Student: What surface does this nanobody cover on its target, a DUF4351 domain-containing protein from Clostridia?

Tutor: A mostly helical face and an adjoining loop, with many charged side chains and a few hydrophobic ones. All the structures and binding outcomes here come from computation rather than measurement.

Student: The target sequence is MFAIGYKEGKQQGQELVAKTILALKEKMFNGDVPKIMDMMNIPQADRTFYLEEINKLEEKQDKQHKRRQ

The starting nanobody is QVQLVESGGGLVQAGGSLRLSCAASGRGFSFLSVGWFRQAPGKEREFVAAINWNGGSTYYADSVKGRFTISRDNAKNTVYLQMNSLKPEDTAVYYCAAFYGSIRRRFTERPDYWGQGTQVTVSS

Structure prediction before any mutation:
């Protein structure tokens, strides 16, 4: 059994996937999140979760940008 | 990529009704949150109404509460704005706007996609 607990390892993997989707959304594919998820083979059951995670990340980026202004 | 096309605008007498449609093209409409903004000449664009991607939450500007109703039809990839009890101050170009995901503060500030707009004119 790895030193990282199953719950902690799953959360770390989820965060990486969400950040990858967001990076692709911002740099490529004209913001077509469903297409990005198709290309990454994201299971349909997980897509609502990742959609919410990238929205949270975008809000954090917007707050950071606003504070720098 | 998403394209949004508004329709249903026109000239109507005060007290009348109109229904605006926002047809979305592209993938994943069932994950798309959609709203309406409006802009009168010489004024800033303002939020009117929005509906969450899952249809579970609706939001309205105070100036339209009780008079306007937003709804969605995922089979037709379309969001509707039913506007009742129209007033001359509702005169504006109405824009459909959207982004993937749940409605948050970001949506009212910076939607990802915008339509071309449809004119609504309410005569007294």

Numbering runs sequentially along each chain, with no antibody scheme. What does R104F+R105W+R106K, all in CDR3, do to affinity?

Tutor: It reduces predicted affinity. In the starting design, Arg104 forms salt bridges with target Glu52 and Glu59, and Arg106 with Glu58 and Asp62, while Arg105 sits near the like-charged Lys63. The variant has no reliable pose. Bulky aromatics may suit this acidic stretch poorly, but no single substitution can be blamed.

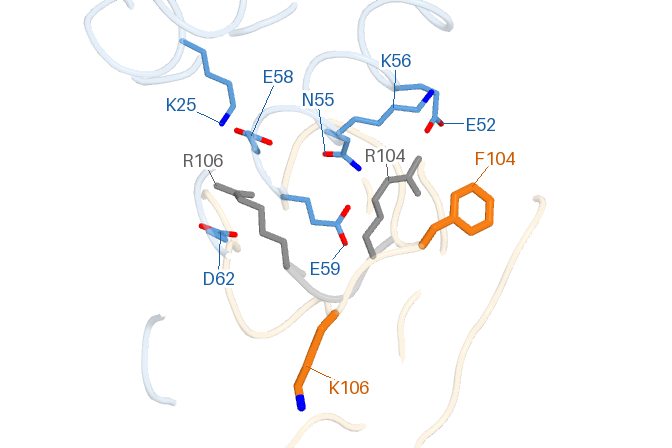
R104F and R106K near target Glu52, Glu58, Glu59 and Asp62, with old side chains gray, new ones orange and target residues blue. Each close-up shows one of several predicted models, with close polar atoms joined by dashes; the text counts only contacts that most of the models share.

Student: How would you classify the effect of G28E+F99R+T108I on binding?

Tutor: Greatly increased, in the prediction, so this becomes the best design so far. In CDR1, Glu28 rests against target Pro34, which glycine hardly reached. In CDR3, Phe99 lay against target Asn55, whereas Arg99 pairs with Glu58, despite the nearby Lys25. Neither residue at 108 makes steady contact.

The pose also shifts. Binder Arg27, Phe31 and Trp53 gain packing on target Pro34, Arg47 and Leu51, respectively, while polar links to Glu52 and Lys25 disappear. The credit belongs to the set.

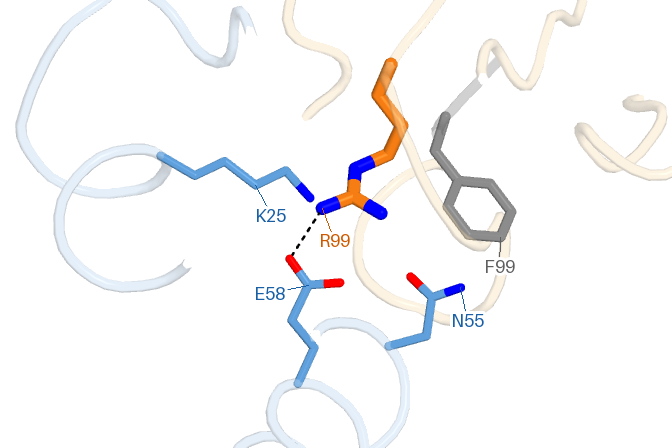
F99R beside target Lys25, Asn55 and Glu58.

Student: Is Y100Q an improvement or a regression from that design?

Tutor: A large predicted regression. Tyr100, in CDR3, lies against target Asp32, Val33 and Pro34, and its backbone hydrogen-bonds to Lys25. With glutamine, no convincing pose emerges. Glutamine retains the backbone groups, so the likely loss is the ring's broad packing surface.

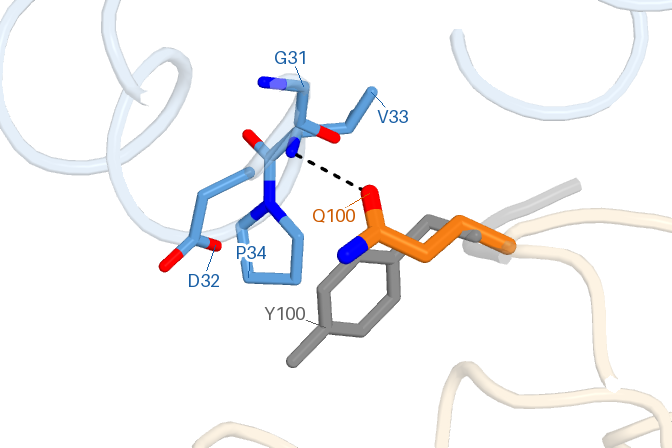
Y100Q beside target Asp32, Val33 and Pro34.

Student: What consequence does E28R+S102R+Y113R have?

Tutor: Predicted binding becomes much weaker. Glu28 was touching target Pro34, Ser102 in CDR3 was packed against Asn55 with a backbone hydrogen bond, and Tyr113, at the end of CDR3, was bonded to the backbone of Asn30 and Asp32. The variant has no dependable placement. Long, positive side chains may not fit these spots, though their effects cannot be separated.

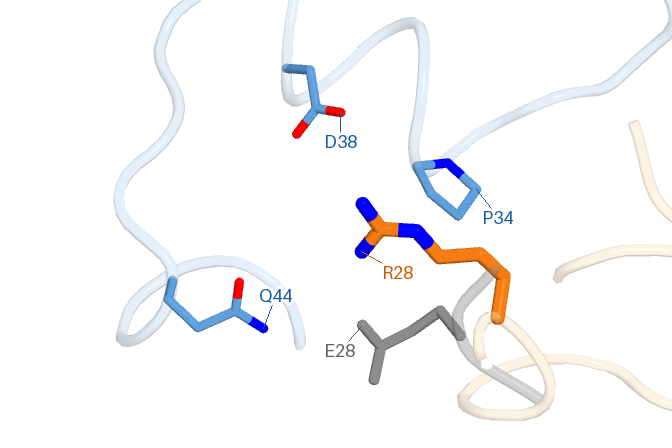
E28R, with the variant laid onto the earlier design's pose, near target Pro34, Asp38 and Gln44.

Student: Does Y113I sacrifice binding strength?

Tutor: Yes, a great deal of predicted strength, and the pose becomes uncertain. Tyr113 both leans on target Asn30 and hydrogen-bonds to that loop's backbone. Isoleucine has neither the ring nor the hydroxyl, and either could matter.

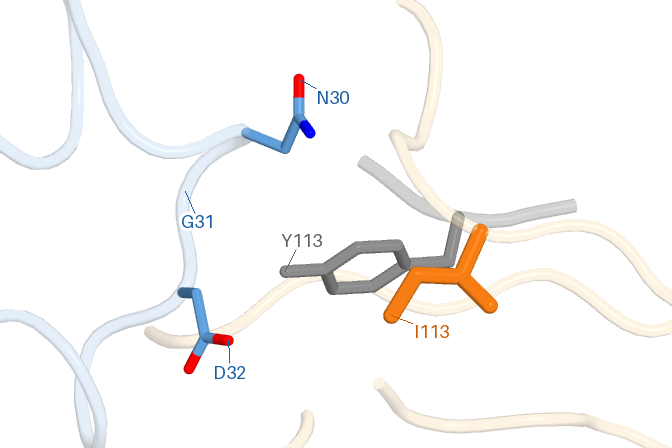
Y113I beside target Asn30, Gly31 and Asp32.

Student: What does Y100I do to affinity?

Tutor: It sharply reduces predicted affinity. No trustworthy pose replaces the one with tyrosine over target Val33 and Pro34. Hydrophobicity alone seems insufficient, perhaps because a short, branched side chain cannot cover what a flat ring does.

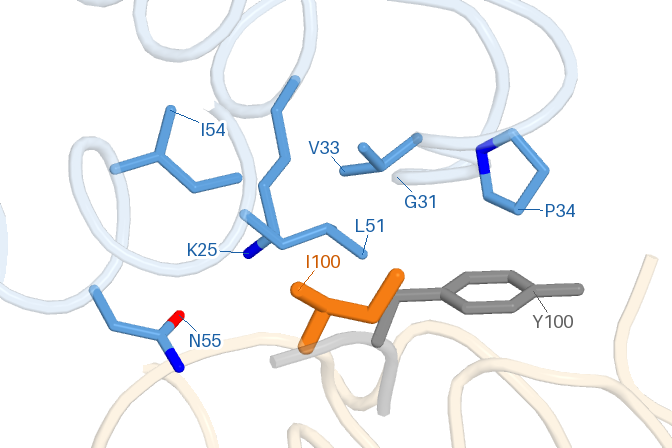
Y100I with target Lys25, Val33, Pro34 and Leu51.

Student: How would you classify F31W+Y100N+R106K?

Tutor: Predicted binding is greatly decreased. Phe31, in CDR1, was nestled against target Arg47, Thr48 and Leu51, and Arg106 was pairing with Glu26 and Asp62 and bonding to Gln61. The variant finds no clear pose. Losing the Tyr100 ring could be enough, so this says little about tryptophan or lysine.

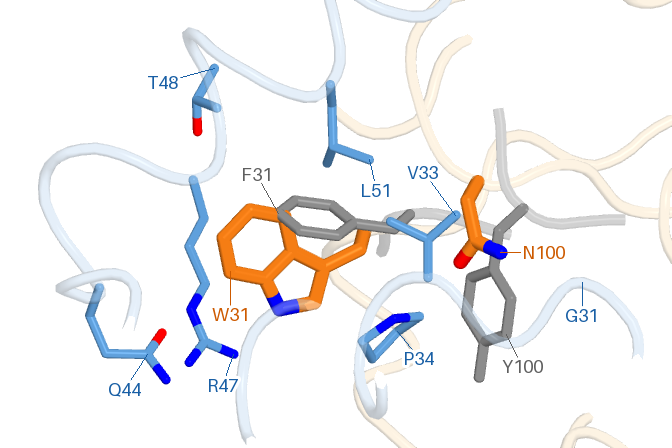
Y100N and F31W near target Val33, Pro34, Arg47, Thr48 and Leu51.

Student: Is R99T an improvement or a regression?

Tutor: A predicted regression. Threonine only grazes target Lys25, removing the close like charges but also the salt bridge to Glu58. Elsewhere, binder Arg106 loses its bridge to Asp62, and Tyr113 loses part of its hold on the target loop. Arginine's reach and charge appear worth the repulsion.

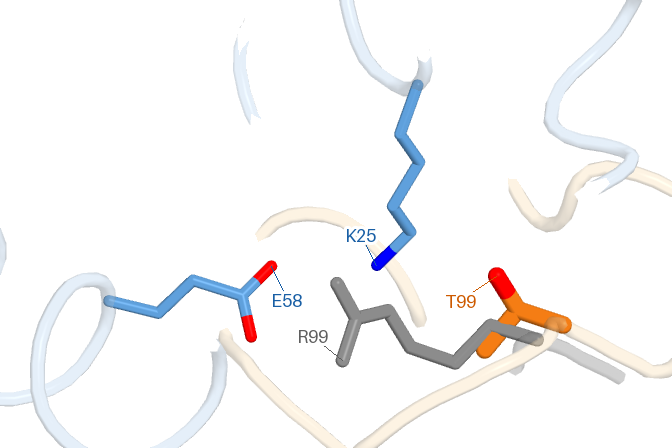
R99T beside target Lys25 and Glu58.

Student: What consequence does R104G have?

Tutor: Predicted binding becomes stronger, making this the best design so far. Arg104 packed and paired with target Glu59, while glycine has no lasting contact, and binder Arg27 also leaves Pro34. Those losses do not explain a gain. Glycine might let CDR3 settle more comfortably, but that is conjecture.

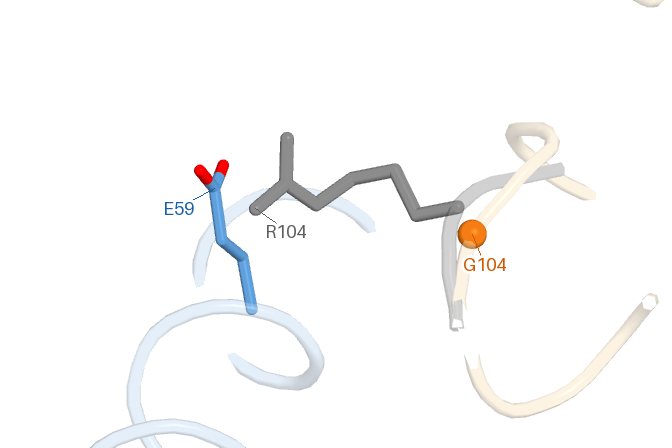
R104G beside target Glu59.

Student: Does G101H+R105Q+Y113F sacrifice strength?

Tutor: Yes, heavily, according to the prediction. In the best design so far, CDR3's Gly101 brushes target Leu51 and Asn55, Arg105 pairs with Asp62, and Tyr113 bonds to the Asn30 backbone. The variant has no credible pose. Crowding by histidine, the lost charge and the missing hydroxyl are all possible causes.

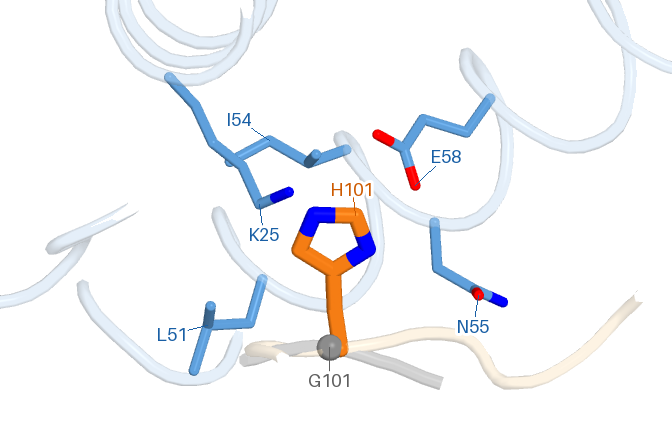
G101H among target Lys25, Leu51, Asn55 and Glu58.

Student: What does R27M do to affinity?

Tutor: It reduces predicted affinity greatly. Arg27, in CDR1, lies along target Lys35 and forms a salt bridge with Asp38, whereas methionine only skims Gln44. The binder's framework Gln1 also loses its hydrogen bonds to Asn30 and Asp32, and Trp53 in CDR2 leaves Thr48. The charge pair probably helps position the whole binder.

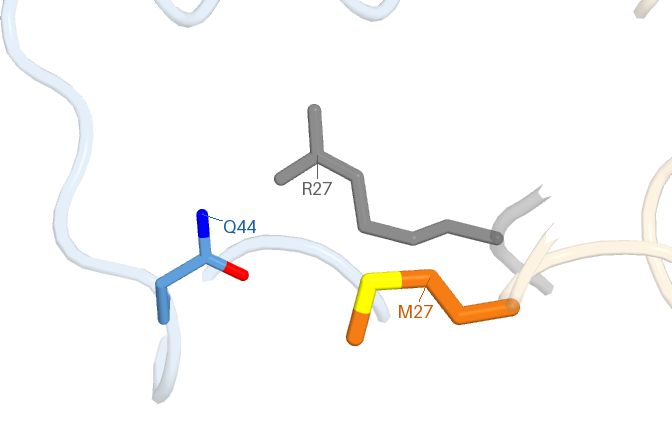
R27M, with the old binder laid onto the new pose, near target Gln44.

Student: How would you classify D112T?

Tutor: Essentially unchanged in the prediction, so it is not carried forward. Asp112, in CDR3, scarcely meets target Asn30 and Gly31. Threonine packs against Asn30, but that brings no evident benefit.

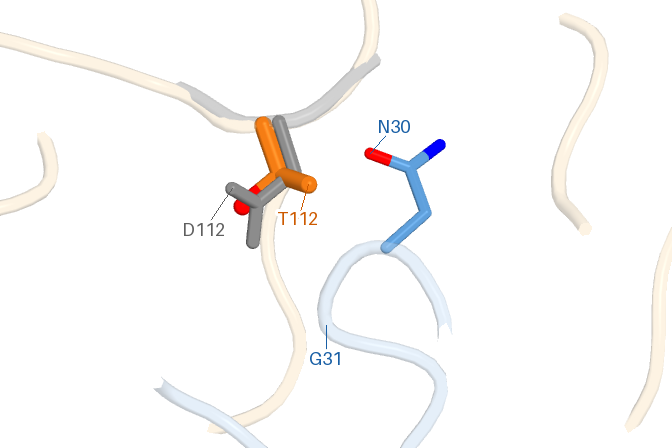
D112T beside target Asn30 and Gly31.

Student: Is R105S+R106K+Y113F an improvement or a regression?

Tutor: A predicted regression. Ser105 replaces the salt bridge to target Asp62 with hydrogen bonds. Lys106 keeps Glu26 and Gln61 but gives up arginine's bridges to Glu58 and Asp62, plausibly because an amine spans fewer partners than a guanidinium group. Phe113 cannot bond to the Asn30 backbone and only brushes the loop. Binder Arg27 regains Pro34 but nears target Arg47. Any of the substitutions could contribute.

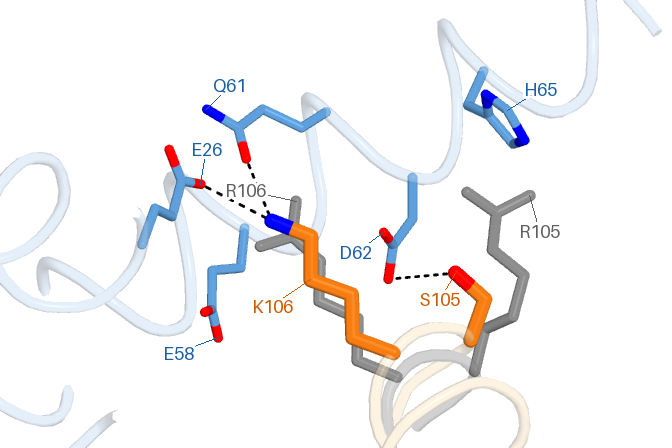
R106K and R105S near target Glu26, Glu58, Gln61 and Asp62.

Student: What consequence does Y100E have?

Tutor: Predicted binding becomes far weaker, with no settled pose. Glutamate removes the ring from target Val33 and Pro34 and would put a negative charge near Asp32. Since neutral replacements also fare badly, the missing ring is the simpler explanation.

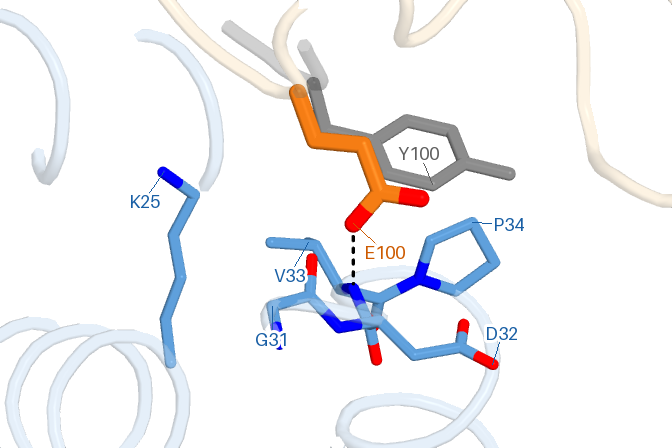
Y100E with target Lys25, Asp32, Val33 and Pro34.

Student: Does D112S sacrifice strength?

Tutor: No, predicted strength improves, and this becomes the best design so far. Like aspartate, serine makes only glancing contact with target Asn30 and Gly31. The differences lie elsewhere: binder Arg99 adds a salt bridge to Glu26, and Arg27 returns to Pro34, though close to the like-charged Arg47. Removing the negative charge cannot be the whole reason, since threonine does that too. Serine's smaller size may help.

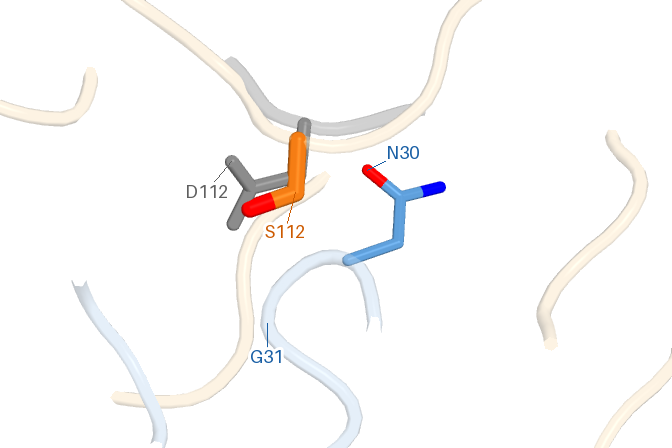
D112S beside target Asn30 and Gly31.

Student: What does F31Y+R99Y+S112R do to affinity?

Tutor: It reduces predicted affinity substantially. Tyr31 keeps target Arg47 and Leu51 but loses Thr48. Tyr99 packs and hydrogen-bonds with Lys25 and Glu58, replacing the salt bridges to Glu26 and Glu58, and Arg112 rests on Asn30. Binder Tyr113 gains a bond to the Gly31 backbone and Arg27 moves away from Arg47, but Arg110 loses its bridge to Glu26. Weaker charge pairing is a plausible cause, though no substitution is isolated.

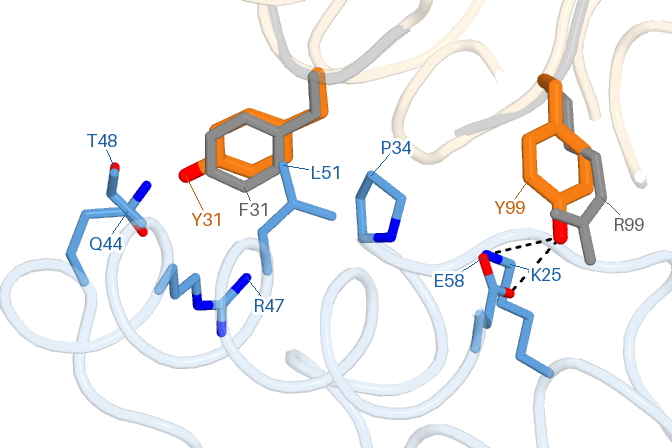
F31Y and R99Y near target Lys25, Arg47, Thr48, Leu51 and Glu58.

Student: Which design is best overall?

Tutor: The one carrying G28E+F99R+R104G+T108I+D112S, which has a confidently modelled interface and is predicted to bind far better than the start.

Its sequence is QVQLVESGGGLVQAGGSLRLSCAASGREFSFLSVGWFRQAPGKEREFVAAINWNGGSTYYADSVKGRFTISRDNAKNTVYLQMNSLKPEDTAVYYCAARYGSIGRRFIERPSYWGQGTQVTVSS

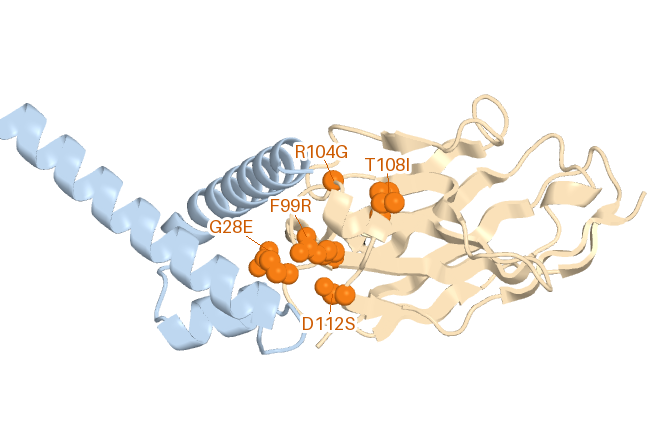
The whole final complex, with the target pale blue, the binder pale orange and side chains that differ from the start as orange spheres.

Student: So what does this target want from a binder?

Tutor: The predictions favor tyrosine at binder position 100, covering target Val33 and Pro34, and at 113, bonding to the loop backbone around Asn30. They favor arginine at 27 for target Asp38 and at 99 for Glu26 and Glu58. Arg106 and Arg110 join that acidic patch, while Phe31 and Trp53 cover target Thr48 and Leu51, although none of those four is changed alone. Small, neutral residues do best among those tried at 104 and 112.

The predictions argue against giving up either tyrosine's ring, or the charge at 27 or 99. Also avoid judging a design by contacts alone: an added one can bring nothing, and a design can lose a salt bridge yet be predicted to bind better.